# Substitutions in a minibinder against a Pseudomonas reverse transcriptase domain

The target was a reverse transcriptase domain-containing protein from Pseudomonas, possibly represented here by just one domain.

Target sequence: MYDQSFNFISVSKVLRKNDFYLRPWLRNPLSKTAEVEAAVARSDDGYESYSFLASSILRGKNVYRVPAFSHELVLRKIDKNLRMAKSLYSPSRDTIVANLRALIAESAQFKIYRLDIKSFYESFTASNVLSAVYGIKGLSPQTKKHIKDIIEHHTLVGGLGIPRGMALSATLSEVVMSSFDSSIKTMAGVYFYSRYVDDIIVITGGGALKTVSG

Starting binder, 93 residues: DDLLTFLLWLFGLQIQLRIVRDTDDRVELEITATREDDEPERRSPTVEVSAERGGRREDTVTRRVPADETQRVAIEFPPGFELRISILEIKRR

The two are predicted to dock like this:
């Protein structure tokens, strides 16, 4: 069973090689240990708010990030716990294109529908996100509580939906969209369904061609 | 044939997009926005439907969908085109 606890060992495992490149001071073992210990302490204290998520404007949208690396480690652990509990799959854009090419090469008659949702992360409601998260049976109560605190704080400070710019929010959107994905895949007449974030492709059979020659 | 129904929650509205007719060269959609209980706020999503080939838009229909109403869109959708359906930001009066 995957360890969802927020202890020193499990939090240490969310460090990445690139962290040491981008943050050279982490190459000092004492500095690395201090950051992991800080992350563990933050997970024990809960997410009081407020200064935790810094925001900026990018192309007219609020984009959120955490300013401290120890906060980033906690968010990575939350995200990892969620991914492991839900077993999410999201094909790359290249894989989606390859699958489309194979279908088109078969010369079948079909219709292509593309759905896109502007302000994708802002379009979710906190209640729908939390309902989906709390319905995940294998997700630890501590992880669920962290997600709840993050979403409720985001709403409290005037944020819409879920905070754009975070890996956790991308995973949350996949969790919420999984039932939507399943419903489309099971509709009669749908030959192909794929979604990459807010970009949805549905292919159905075309209408019958009727030609009468007298 | 009812081939596709999309059900989404956007900004406190339940939005249903239904493909109600799908022929060789035409598609018809019904778009319904239902207000959440106990909130009198007026919101009207805008849905943009276009037929595209090679990334270029050839024909575009835009509908503002008031809460608790259904709007219908019909658009030419010939073979070789893609139908793009975009749900846009809600505008206040």
């Amino acid at each position: 069973m995957y360890d969802q606890s927020f202890n020193f060992i499990s939090v240490s495992k969310v460090l990445r090689k690139n962290d040491f490149y981008l943050r050279p001071w982490l190459r000092n073992p004492l500095s690395k240990t201090a950051e992991v210990e800080a992350a563990v302490a933050r997970s024990d204290d809960g997410y009081e708010s407020y200064s935790f998520l810094a925001s900026s404007i990018l192309r007219g949208k609020n984009v959120y990030r955490v300013p401290a690396f120890s906060h980033e480690l906690v968010l990575r652990k939350i995200d990892k716990n969620l991914r492991m509990a839900k077993s999410l799959y999201s094909p790359s854009r290249d894989t989606i294109v390859a699958n489309l090419r194979a279908l088109i090469a078969e010369s079948a008659q079909f219709k292509i529908y593309r759905l896109d949702i502007k302000s994708f992360y802002e379009s979710f409601t906190a209640s729908n996100v939390l309902s989906a998260v709390y319905g995940i049976k294998g997700l630890s109560p501590q992880t669920k509580k962290h997600i709840k605190d993050i979403i409720e704080h985001h709403t409290l400070v005037g944020g819409l939906g879920i905070p754009r710019g975070m890996a956790l929010s991308a995973t949350l959107s996949e969790v919420v969209m999984s039932s939507f994905d399943s419903s489309i895949k099971t509709m009669a007449g749908v030959y192909f369904y794929s979604r990459y974030v807010d970009d949805i492709i549905v292919i159905t059979g075309g209408g019958a061609l009727k030609t009468v020659s007298g | 044939d009812d081939l596709l129904t999309f059900l989404l929650w956007l900004f406190g509205l339940q939005i249903q997009l239904r493909i109600v007719r799908d022929t060789d060269d035409r598609v018809e959609l019904e778009i319904t926005a239902t207000r959440e209980d106990d909130e009198p706020e007026r919101r009207s999503p805008t849905v943009e439907v276009s037929a595209e080939r090679g990334g270029r838009r050839e024909d575009t229909v835009t509908r503002r969908v008031p809460a608790d109403e259904t709007q219908r869109v019909a658009i030419e959708f010939p073979p070789g085109f893609e139908l793009r359906i975009s749900i846009l930001e809600i505008k206040r009066r």

The site comprised a target strand running from K111 to I117, the loop residue K118 after it, and a neighbouring surface that included M177, F180, I184 and V202. The starting binder paired its strand 8 with that target strand and laid its strand 1 against the neighbouring surface. All structures and binding effects here were computed, and only experiments could confirm them.

## Variant 1: L7F

Predicted binding was reduced by L7F. Leucine and phenylalanine at this strand 1 position both only grazed target F180, so the larger ring gained nothing, though the contacts did not explain the decline. The starting design remained the running best.

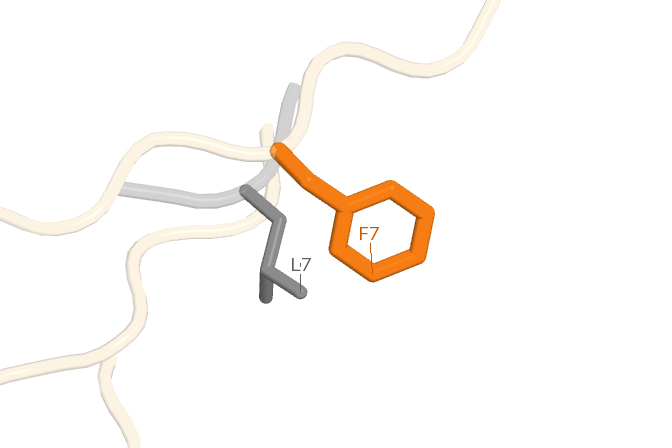
L7F, with no target residue near enough to draw; close-ups show old side chains in gray, new ones in orange and target residues in blue. The close-ups each come from a single predicted structure, whose polar contacts are dashed; the text counts only contacts that most of the models share.

## Variant 2: L8I

L8I left predicted binding essentially unchanged. On strand 1, leucine had packed against target F180, and isoleucine reached target M177 as well. Elsewhere, new hydrogen bonds came with the loss of binder E82's salt bridge to target R114. Either aliphatic side chain appeared to suit this hydrophobic patch, and leucine was retained.

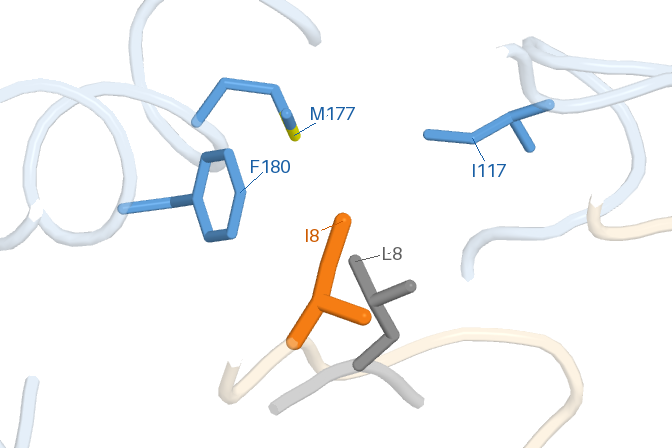
L8I beside target I117, M177 and F180.

## Variant 3: D22E, I85P

With D22E and I85P, predicted affinity fell sharply, and the binder could not be placed reliably. D22, on strand 2, had formed a salt bridge to target K111 and a hydrogen bond to target Y113. I85, on strand 8, had made backbone hydrogen bonds with target R114 and D116. Proline lacks an amide hydrogen and plausibly broke that pairing, although the longer acid could have contributed. Neither was kept.

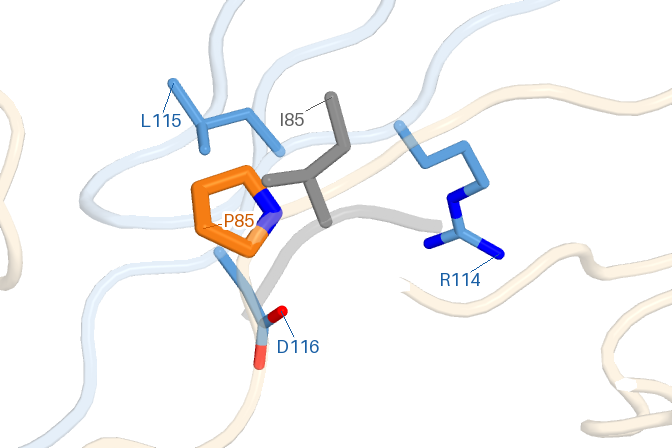
I85P laid onto the earlier design's pose, with target R114, L115 and D116.

## Variant 4: D2P, F77W, L83V

The variant carrying D2P, F77W and L83V was more likely to bind, by the model, and became the running best. Loop position 2 had no lasting target contact before or after. In another loop, F77 had packed against target K111 and Y113, whereas tryptophan met only K111. V83 preserved leucine's backbone hydrogen bonds to target I112 and R114 and its packing on Y113. Valine's preference for strands may have helped, but no substitution could be credited individually.

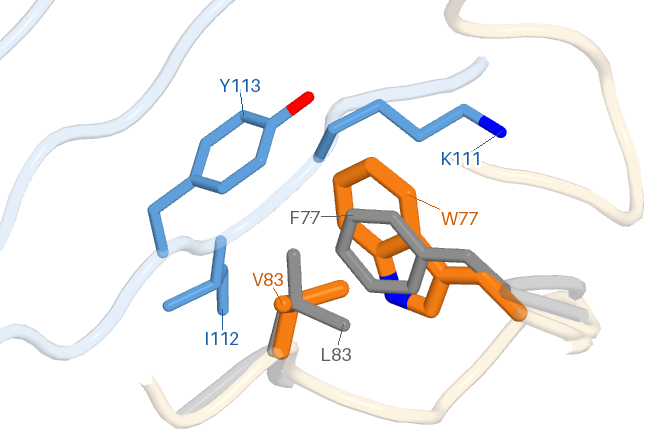
L83V and F77W near target K111, I112 and Y113.

## Variant 5: L10S, D22Y, I87Y

Combining L10S, D22Y and I87Y was computed to be highly unfavorable, leaving no dependable binding mode. L10, on strand 1, had rested against target I117 and S123, and I87, on strand 8, against target L115. Serine shed hydrophobic surface, Y87 added bulk, and Y22 removed the charge facing target K111. Any of these might have been responsible, and all were discarded.

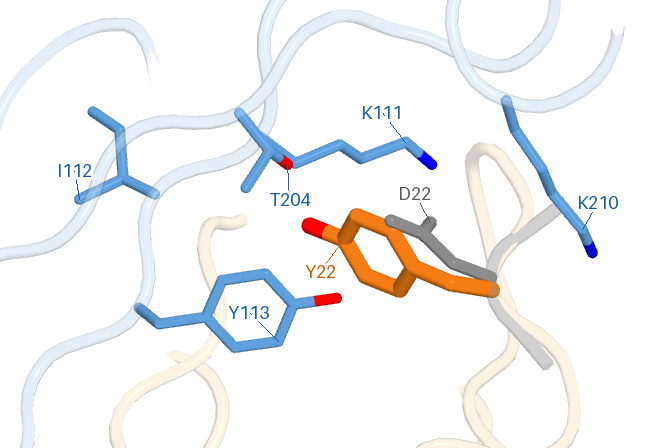
D22Y superimposed on the earlier design's pose, near target K111, Y113 and T204.

## Variant 6: T5A, D22Y, E82L

T5A, D22Y and E82L gave what was expected to be a much weaker binder, with an uncertain placement. T5, on strand 1, had only brushed target I184 and M187, but D22 and strand 8's E82 had formed salt bridges with target K111 and R114, respectively. Removing both acids opposite these basic residues was a plausible cause. The running best stood.

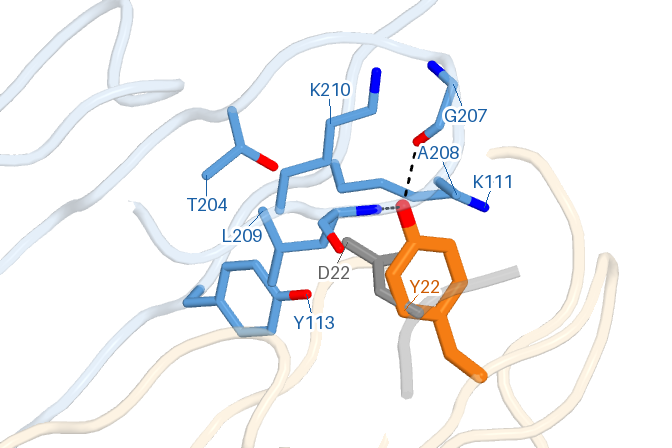
D22Y with target residues including K111, Y113 and T204.

## Variant 7: L8Y, D24N, E82Q

Predicted binding was greatly reduced by L8Y, D24N and E82Q together. Y8 packed against target I117 in place of M177 and F180, suggesting that the large, polar-tipped ring fitted leucine's patch poorly. Q82 kept its packing but lost the salt bridge to target R114, while loop position 24 stayed peripheral. Binder I87 also lost contact with target L115. The set was dropped.

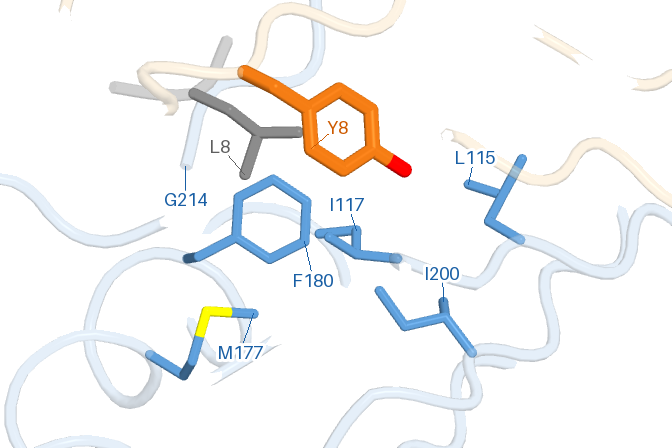
L8Y among target L115, I117, M177 and F180.

## Variant 8: W77A, S86T

Predicted affinity rose with W77A and S86T, and both entered the running best. Tryptophan's packing on target K111 gave way to a backbone hydrogen bond between A77 and that residue. On strand 8, serine's hydrogen bond to target D116 was replaced by threonine packing against D116 and K118. The added methyl group and threonine's strand preference may have helped, but the two effects were not separated.

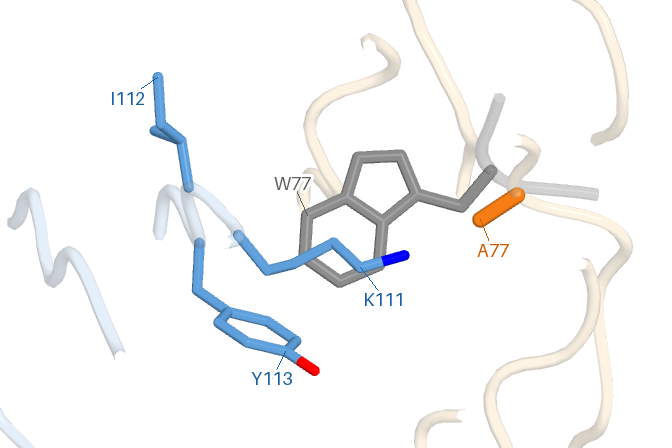
W77A next to target K111, I112 and Y113.

## Variant 9: E36D

E36D made the design less likely to bind, by the model, and was not adopted. The loop glutamate had lightly touched target N128, while the shorter aspartate held no consistent contact. Reach may have mattered, though so faint a contact was a thin explanation.

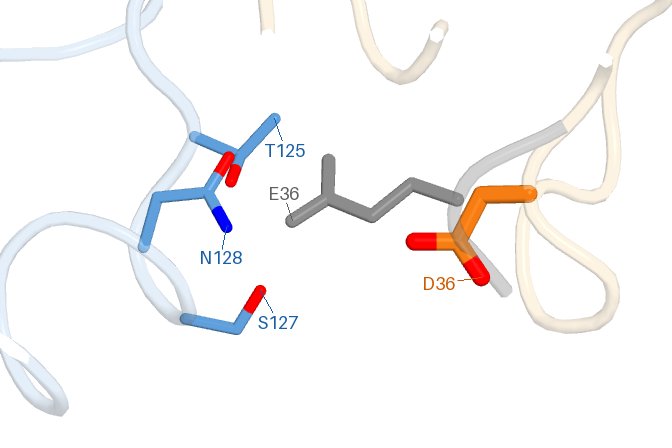
E36D near target T125, S127 and N128.

## Variant 10: F6E

F6E was computed to be strongly unfavorable. From strand 1, phenylalanine had nestled among target L115, F180, I184 and V202, and glutamate maintained none of these contacts. Binder L4 also lost its packing on target M187. Burying a charge among nonpolar side chains is costly, which probably explained the result. F6 stayed.

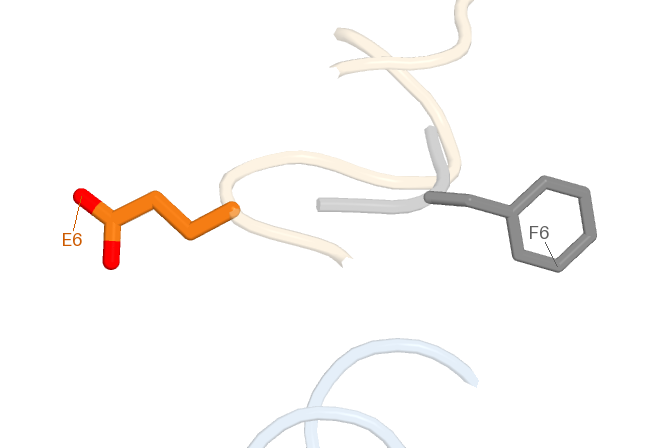
F6E, with the old binder laid onto the new pose and no target residue near enough to draw.

## Variant 11: L4V

After L4V, predicted affinity fell steeply. Leucine on strand 1 had packed against target Y113, M187 and V202, whereas valine met target L209 instead. Binder L8 also lost target M177. Since both side chains are hydrophobic, this pocket seemed to require leucine's length and shape, and L4 was retained.

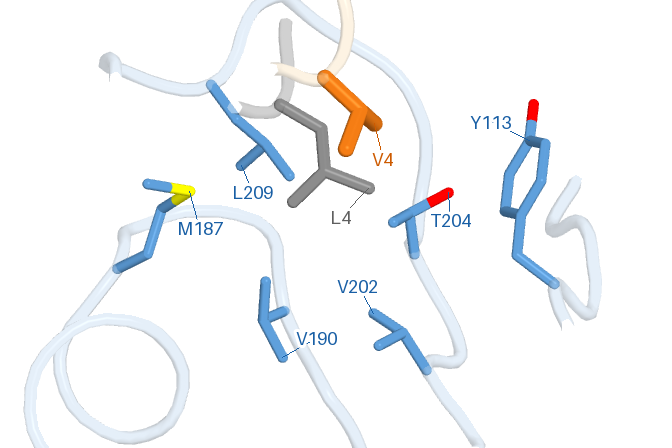
L4V with target Y113, M187, V202 and L209.

## Variant 12: I85V, L88M

The I85V and L88M variant was expected to be a weaker binder. On strand 8, V85 preserved the backbone bonds to target R114 and D116 and the packing on L115, while M88 lay against target K118 as leucine had. The unchanged contacts offered no explanation, and neither substitution was carried forward.

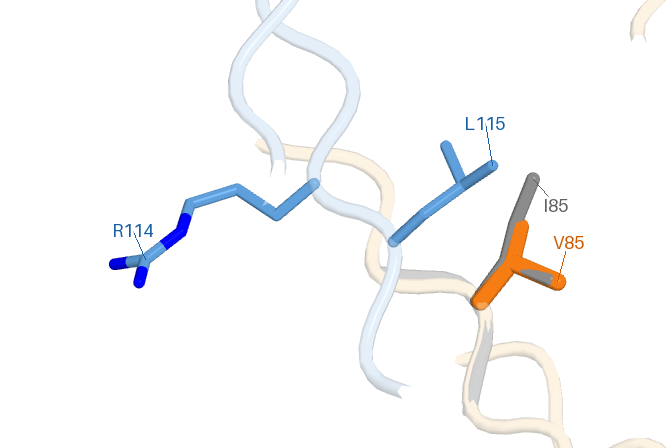
I85V against target R114 and L115.

## Variant 13: E36A, T86E

E36A with T86E reduced predicted binding. Alanine lost the faint contact with target N128, as aspartate had. E86 gained a salt bridge to target K118 but placed its negative charge near target D116, against which threonine had packed. Repulsion may have offset the new attraction, although position 36 could also have accounted for the decline. Both were set aside.

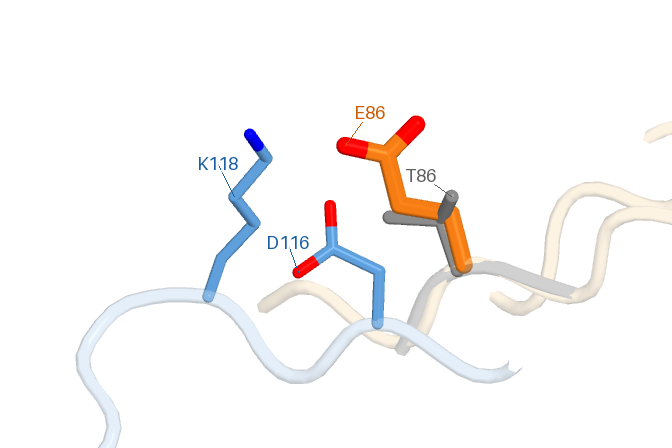
T86E beside target D116 and K118.

## Variant 14: P78K, V83I

Predicted affinity fell with P78K and V83I. Loop position 78 stayed at the fringe of target K111, and I83 reproduced valine's contacts. Elsewhere, binder A77 lost its hydrogen bond to K111, and binder L4 and L8 lost target V202 and M177, respectively. A loop loosened by removing proline, or extra bulk at 83, might have shifted the fit. The running best was unchanged.

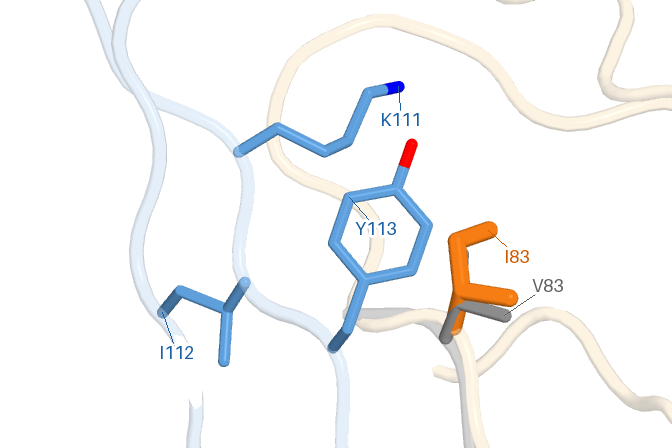
V83I alongside target K111, I112 and Y113.

## Variant 15: D22S, P78I, I87K

With D22S, P78I and I87K, the design was far less likely to bind, by the model, and had no trustworthy placement. Serine removed the charge that had paired with target K111, and lysine introduced a charge where I87 had packed on hydrophobic target L115. P78 had made little contact. Their separate costs were unknown, and none was kept.

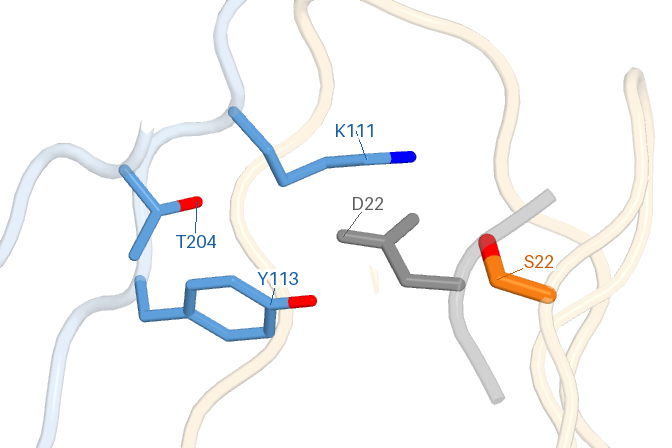
D22S overlaid on the earlier design's pose, with target K111, Y113 and T204.

## Variant 16: G12N, I19W, T86Y

G12N, I19W and T86Y were computed to be very unfavorable together, and the binding mode became uncertain. G12, in a loop, had skimmed target S123 and T125. I19, on strand 2, had packed on target Y113, and T86 on target D116 and K118. Each substitution added bulk, so crowding was a possible cause. All were rejected.

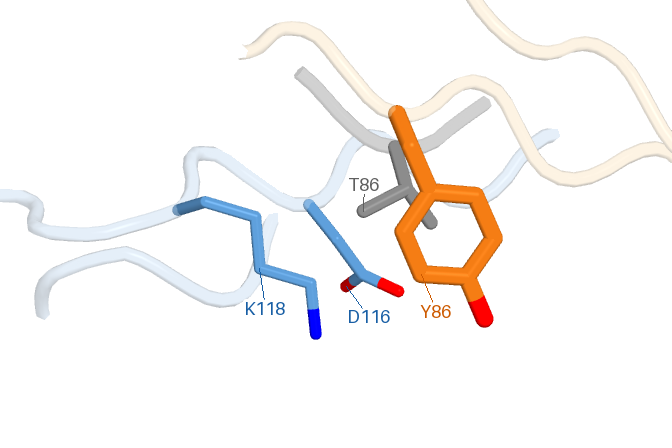
T86Y near target D116 and K118.

## Variant 17: A77L

Predicted binding was improved by A77L, which joined the running best. Alanine's backbone hydrogen bond to target K111 was replaced by leucine packing, presumably along the lysine's aliphatic stem. Binder V27 also gained contact with K111, while binder T86 hydrogen-bonded to target D116 and binder R43 to the backbone of target E122. A better-seated loop may have helped these contacts form.

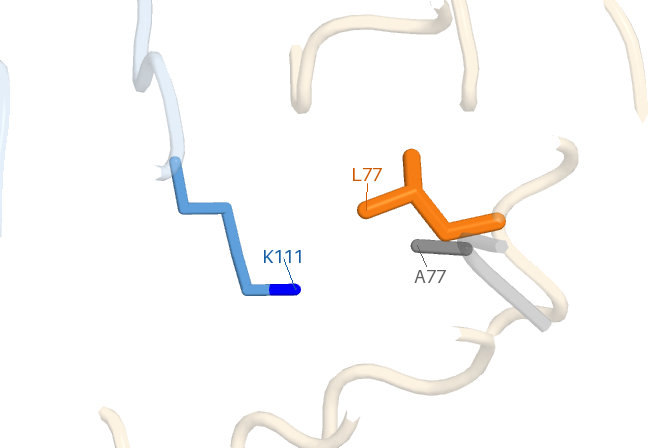
A77L beside target K111.

## The resulting design

Variant 17 was the best design overall, differing from the start by D2P, F77L, L83V and S86T. Its interface was confidently modelled, and it was expected to be a much stronger binder than the starting design.

Final sequence: DPLLTFLLWLFGLQIQLRIVRDTDDRVELEITATREDDEPERRSPTVEVSAERGGRREDTVTRRVPADETQRVAIELPPGFEVRITILEIKRR

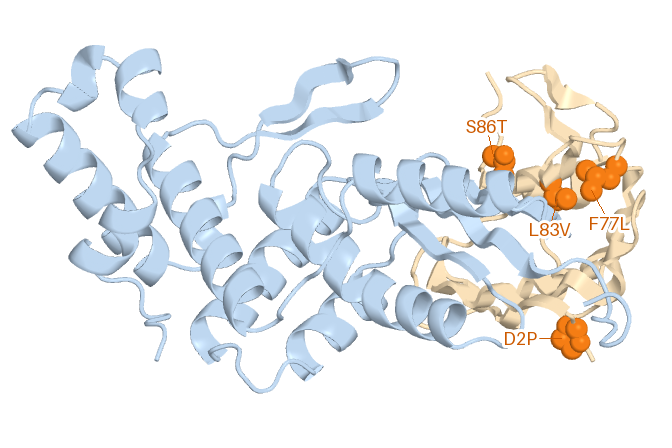
The final complex, with the target in pale blue, the binder in pale orange and side chains differing from the start as orange spheres.

## What this target wants from a binder

The predictions favored a hydrophobic strand 1, with leucine at 4 reaching target Y113, M187 and V202, phenylalanine at 6 among target L115, F180, I184 and V202, and leucine or isoleucine at 8. Shortening position 4 or charging position 6 was each enough to cause a large predicted loss. Leucine at 77, against target K111, was preferred to alanine.

The favored designs also paired binder V83, I85 and I87 through their backbones with target I112 to K118, with a small, neutral threonine at 86 beside target D116 and K118. Every variant replacing binder D22, next to target K111 and Y113, fared much worse in prediction, though always with other substitutions present. Evidence from combined substitutions likewise argued against proline in the paired strand, losing the acid at 82, and tyrosine at 8, 86 or 87. Even at the periphery, the predictions preferred leucine to phenylalanine at 7 and glutamate to aspartate at 36.